# Substitutions in a nanobody against a bacterial association-domain protein

The target is a bacterial calcium/calmodulin dependent protein kinase II association-domain protein.

Target sequence: MKYDQEISALFDAWNEAIQSGDPDRVTALYAFNGILLPTVSNQVRHNHAEIRDYFVHFLAKKPKGTINESNIRVYNDIAINSGVYTFDFSPPDGEPFSVTGRFTYVYQWFGDHWLIIEHHSSMMPEK

Starting nanobody, numbered sequentially along the chain: DVQLQASGGGSVQAGGSLRLSCVASQNISDFTILGWYRQVPGSQRERVALIYPDLSLYAGSVEGRFTISRDNAKNSIYLQMNNLKPEDSAVYYCRAIRGIIYWGQGTQVTVSS

This is the structural model for those sequences.
């Protein structure tokens, strides 16, 4: 069974969306009631307006993601991808820098496509 | 048993246009993710464009010049390529995903100066 390839490809779509510079494109990949727990904001994002607000700021730094580790599990209409990713940022007004984080994406099947219903990203705690 | 038949490649001068087509052996509405990739010799295949779920997403190098589309009635995926540049020369592959990845055979695009 090759659902791992399909779920892995959902990150590729998300990664192209954040590279587009348009926060509406990446926001559209979340369910209307999706939850985002971003690495560098204390505020949990509970809907498209709040998720979009986060991505307006995140996309300003021109991020590009790379998966370092991915663990995919599929349970009927729910899929989970957990691991480690690295973002390379190329901000217009500053020096390039990278941030590595731990992630969980939870996807739900909506009859003909997957949407993100939970996304948690946290910093690497060890030096 | 899914088959993807890509066509529409050819030679064109810089600034020109080409339209690639990819016909699937079954309903393309059954696939989750549709896309076009390209490869130059000695490099990995690179993503050019995706449709997912109803969004069209593009690599930065082709944004504004290429348009991906689908026609469910004709079981076809298209890539309209405008304002072609020599760096767009590659073998182009269509790709569809339903559980696993299905690739079309390549179609060569050659853009001369």

All structures and binding outcomes described here are computed rather than measured.

Step 1. Y52R replaces a tyrosine in the binder's CDR2 that lies against target Leu10, Ala13, Leu29 and His113 and hydrogen bonds to the backbone of target Trp114. The binder with Y52R is predicted to fall far short of the baseline, here the starting design. It has no reliable bound position. A flexible, charged side chain probably suits this largely nonpolar pocket poorly.

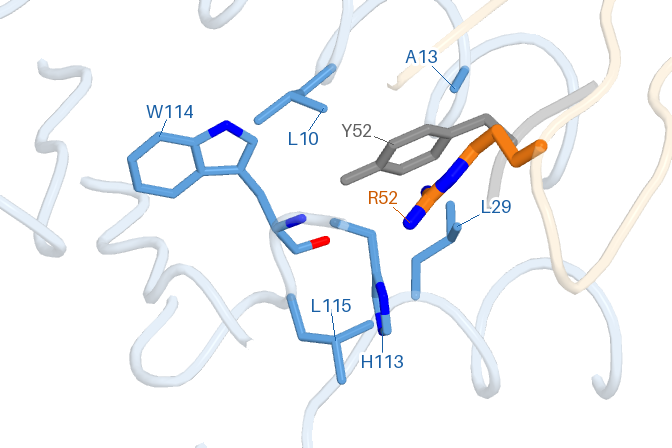
Y52R overlaid on the baseline pose, with the old side chain gray, the new one orange, and target Leu10, Ala13, Leu29, His113, Trp114 and Leu115 blue. Only one of the repeated predictions is pictured each time, with dashes for its possible hydrogen bonds; some don't hold up in repeat predictions, and the text doesn't count them.

Step 2. Y58R alters another CDR2 tyrosine, which only grazes target Glu16. Predicted binding drops steeply. The binder cannot be placed with confidence, and so slight a contact does not explain the loss. The tyrosine may help support the binder's own structure.

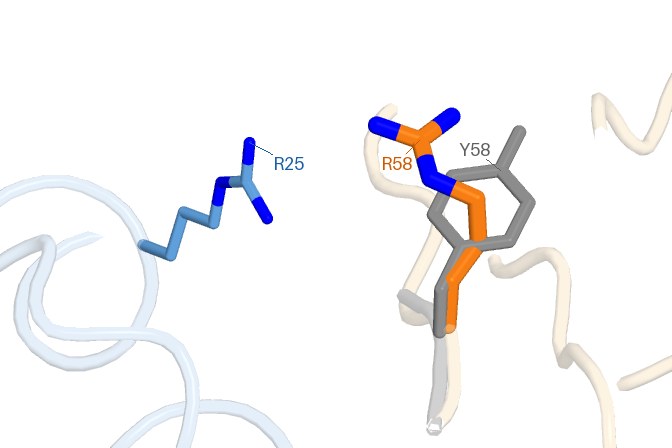
Y58R overlaid on the baseline pose, with target Arg25.

Step 3. R95K exchanges one positive side chain for another in CDR3, where Arg95 just brushes target Ala9. It would seem that R95K leaves predicted affinity far lower. No dependable complex emerges and the cause is unclear, but keeping the charge evidently does not make a substitution safe.

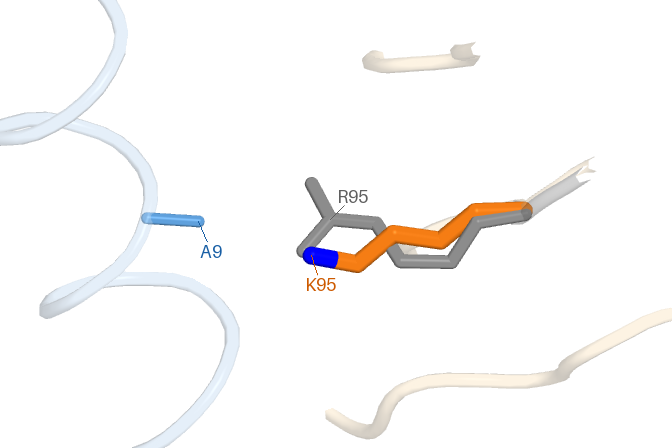
R95K overlaid on the baseline pose, with target Ala9.

Step 4. Y58W puts a larger aromatic group in place of the binder tyrosine that skims target Glu16. Carrying Y58W, the binder is expected to attach far less firmly. Its placement is uncertain. Aromatic character alone appears insufficient, perhaps because tyrosine's particular shape matters within the nanobody.

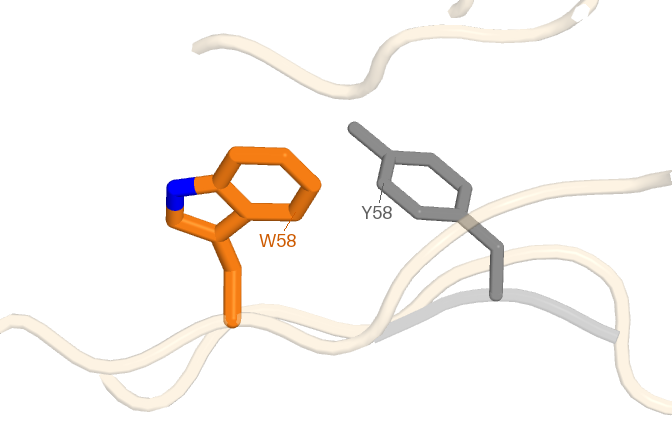
Y58W overlaid on the baseline pose, with no target residue close enough to draw.

Step 5. Y52H shrinks the binder ring that sits among target Leu10, Ala13, Leu29 and His113. The binder with Y52H is predicted to underperform the baseline by a wide margin. No convincing bound arrangement is found. Histidine is probably too short to fill the pocket and reach the backbone of target Trp114.

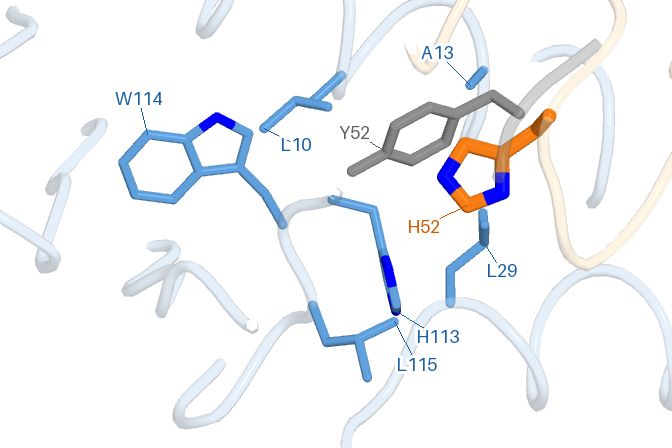
Y52H overlaid on the baseline pose, with target Leu10, Ala13, Leu29, His113, Trp114 and Leu115.

Step 6. Y52W offers the same target pocket a larger ring than that of binder Tyr52. Computed binding falls sharply, and no new contacts can be trusted. Together, the arginine, histidine and tryptophan variants suggest that the pocket favors a ring of tyrosine's size, tipped with a hydroxyl that can bond to the target backbone.

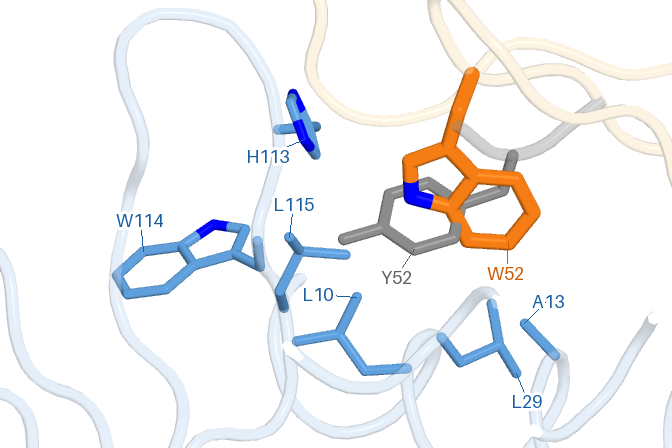
Y52W with target Leu10, Ala13, Leu29, His113, Trp114 and Leu115.

Step 7. I33F enlarges a CDR1 residue of the binder that rests on target Ala9. The substitution leaves modelled affinity much lower, with no well-defined complex. Alanine lets a partner come close to the target helix, and a phenyl ring may not fit the space available.

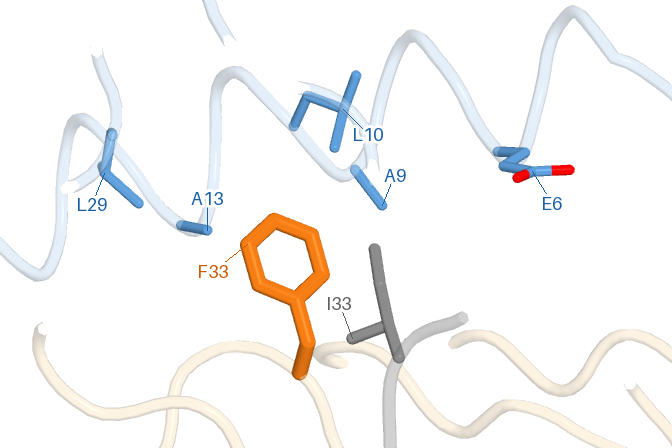
I33F with target Glu6, Ala9, Leu10, Ala13 and Leu29.

Step 8. L55F replaces the binder's CDR2 leucine that leans on target Arg25 and Ala28. Carrying L55F, the binder is predicted to hold the target far less firmly. Its position is unresolved, but a rigid ring plausibly follows this helical surface less well than leucine does.

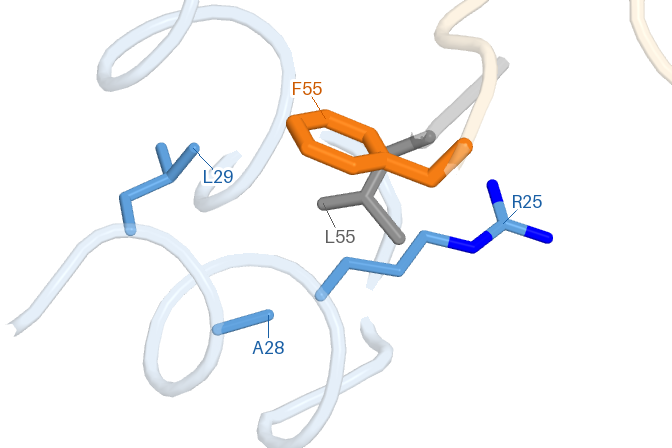
L55F overlaid on the baseline pose, with target Arg25, Ala28 and Leu29.

Step 9. I100P introduces proline into CDR3, where binder Ile100 lies against target Lys2. The binder with I100P is predicted to outbind the baseline, and it becomes the new baseline. Pro100 makes only glancing contact with target Lys2 and Gln5, so added packing does not explain the gain. Proline restricts backbone rotation and may hold the loop in a shape suited to binding.

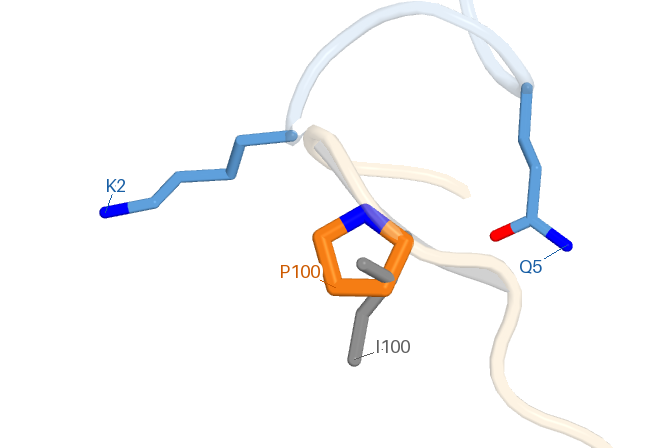
I100P with target Lys2 and Gln5.

Step 10. D54G removes the side chain of binder Asp54, a CDR2 residue with no lasting target contact. Predicted binding drops far below that of the I100P baseline, and the binder finds no reliable position. Glycine may loosen the turn that presents binder Tyr52, Pro53 and Leu55.

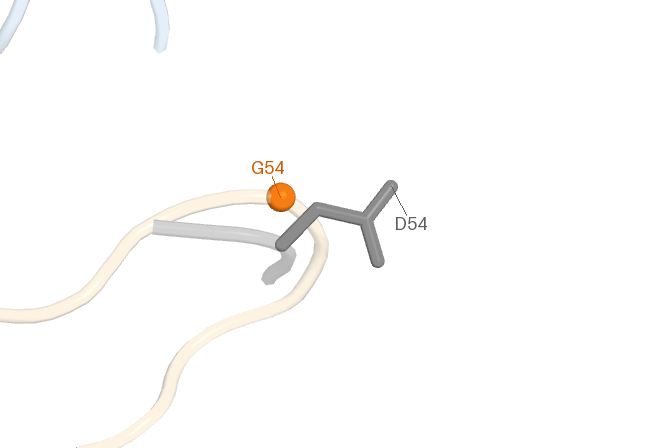
D54G overlaid on the baseline pose, with no target residue close enough to draw.

Step 11. G99A adds a methyl group to binder Gly99 in CDR3, whose backbone hydrogen bonds to target Glu6. It would seem that G99A leaves computed affinity far lower. No trustworthy complex results. The loop may need backbone angles that favor glycine, or may pass too close to the target to admit a side chain.

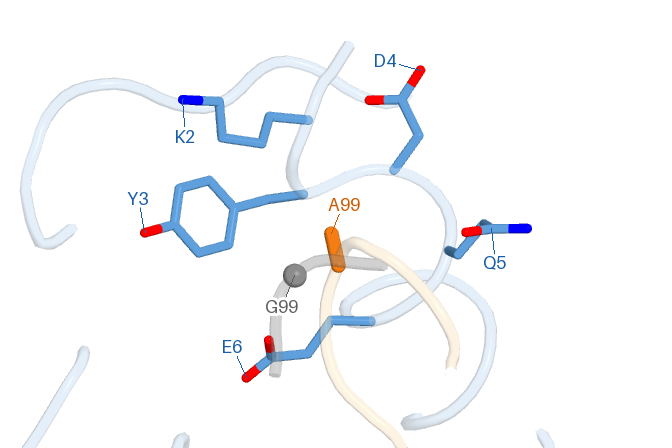
G99A overlaid on the baseline pose, with target Lys2, Tyr3, Asp4, Gln5 and Glu6.

Step 12. L57F changes a CDR2 leucine that contacts target Ala13, Glu16, Ala17 and Arg25 in the baseline. Carrying L57F, the binder is expected to attach less firmly, so leucine stays. Phe57 keeps the other contacts but loses target Ala13, and binder Leu55 parts from target Arg25. The ring probably sits less snugly between the helices and disturbs its neighbor.

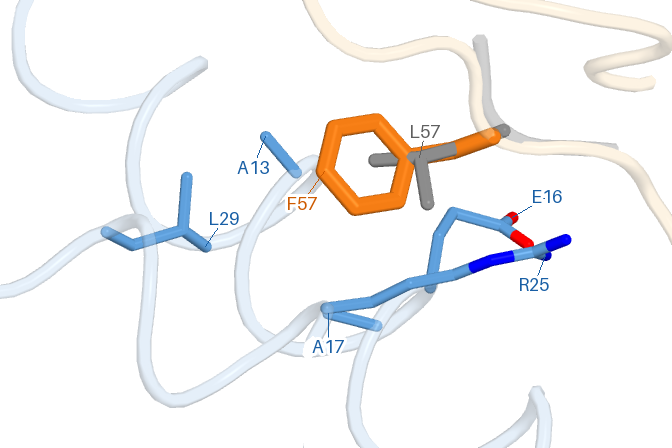
L57F with target Ala13, Glu16, Ala17, Arg25 and Leu29.

Step 13. I101S places a small polar residue in CDR3, where binder Ile101 rests against target Gln5 and bonds to it through the backbone. Predicted binding rises, and I100P/I101S becomes the baseline. Ser101 hydrogen bonds to target Gln5, as binder Arg95 now does too. Binder Pro100 settles against target Lys2, and binder Leu50 gains contact with target Asp12. Serine likely suits the polar glutamine better than a bulky hydrocarbon does, and may let nearby residues approach more closely.

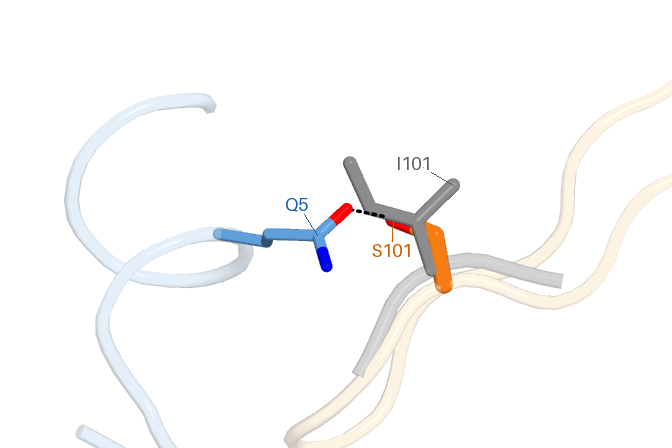
I101S with target Gln5.

Step 14. D54G is now made on the I100P/I101S baseline, where binder Asp54 still has no persistent target contact. The substitution leaves predicted affinity much lower. This time a complex can be modelled: Gly54 makes no stable contact either, binder Leu55 picks up target Leu29, and binder Leu50 loses target Asp12. These shifts are consistent with an indirect role for the aspartate in shaping CDR2.

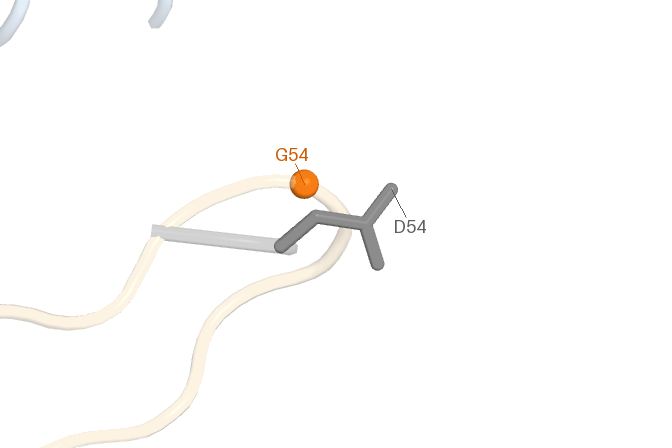
D54G, with no target residue close enough to draw.

Step 15. G99R puts a long, positive side chain on the binder residue whose backbone bonds to target Glu6. Carrying G99R, the binder is predicted to attach much more weakly. Although arginine could in principle pair with the glutamate, no credible complex appears. As with alanine, crowding or backbone strain is a likely cause.

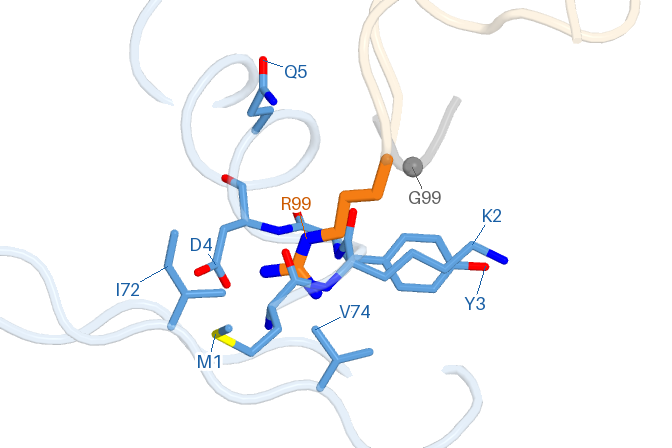
G99R overlaid on the baseline pose, with target Met1 through Gln5, Ile72 and Val74.

Step 16. G99L replaces the same binder glycine, beside target Glu6, with a branched nonpolar residue. The binder with G99L is computed to trail the baseline badly, and its placement remains unsettled. Small, charged and bulky nonpolar side chains all fare poorly here, which suggests a need for glycine itself.

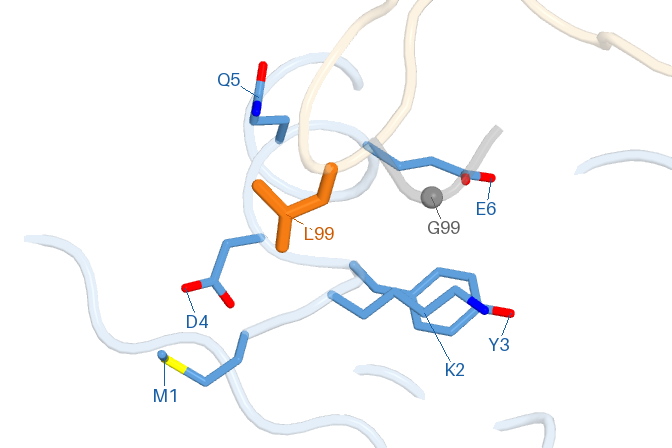
G99L overlaid on the baseline pose, with target Met1 through Glu6.

Step 17. R95Q removes the charge of binder Arg95, which now hydrogen bonds to target Gln5. Predicted binding stays about level, and the baseline keeps arginine. Gln95 has no regular target contact and binder Leu50 loses target Asp12, but binder Gly99 gains a backbone-to-backbone hydrogen bond with target Glu6 that may compensate. The charge thus seems dispensable. Lysine was tried on an earlier baseline, and the contacts do not explain why it fares so much worse.

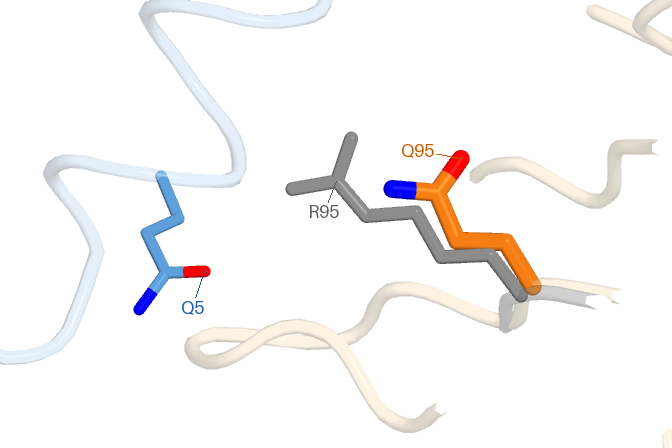
R95Q with target Gln5.

Step 18. L50V shortens the binder's CDR2 leucine that touches target Asp12 and Ala13. It would seem that L50V leaves modelled affinity far lower, and it is not kept. Val50 makes no sustained target contact, binder Tyr52 loses target Ala13, and binder Pro100 loses its packing against target Lys2. Leucine's length is probably needed to reach the helix and help seat the rest of the interface.

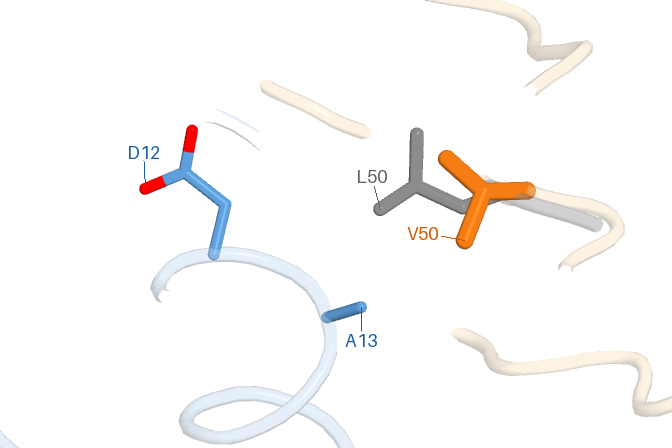
L50V with target Asp12 and Ala13.

The best design overall carries I100P/I101S. It is predicted to bind far better than the starting nanobody, and its interface is modelled with moderate confidence.

Final sequence: DVQLQASGGGSVQAGGSLRLSCVASQNISDFTILGWYRQVPGSQRERVALIYPDLSLYAGSVEGRFTISRDNAKNSIYLQMNNLKPEDSAVYYCRAIRGPSYWGQGTQVTVSS

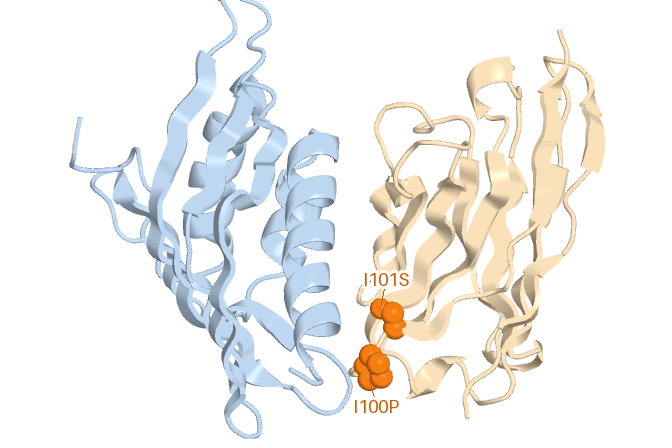
The final complex, with the target pale blue, the binder pale orange, and the I100P/I101S side chains as orange spheres.

For this target, the predictions favor closely fitted nonpolar side chains against its helices. Binder Tyr52 fills the pocket formed by target Leu10, Ala13, Leu29 and His113 and bonds to the backbone of target Trp114. Around it, binder Ile33, Leu50, Leu55 and Leu57 supply medium-sized aliphatic groups. Salt bridges, untested by substitution, join binder Arg47 to target Asp12 and Glu16, binder Glu63 to target Arg25, and binder Arg98 to target Glu6. Against the target's polar N-terminal stretch, the favored CDR3 has glycine at 99, proline at 100 and a small hydrogen-bonding serine at 101.

The predictions disfavor replacing binder Tyr52, placing phenylalanine at 33, 55 or 57, shortening Leu50, or adding a side chain at 99. Binder position 95 accepts arginine or glutamine, whereas lysine fares poorly. Binder Asp54 and Tyr58 are also best retained, even though they have little or no contact with the target.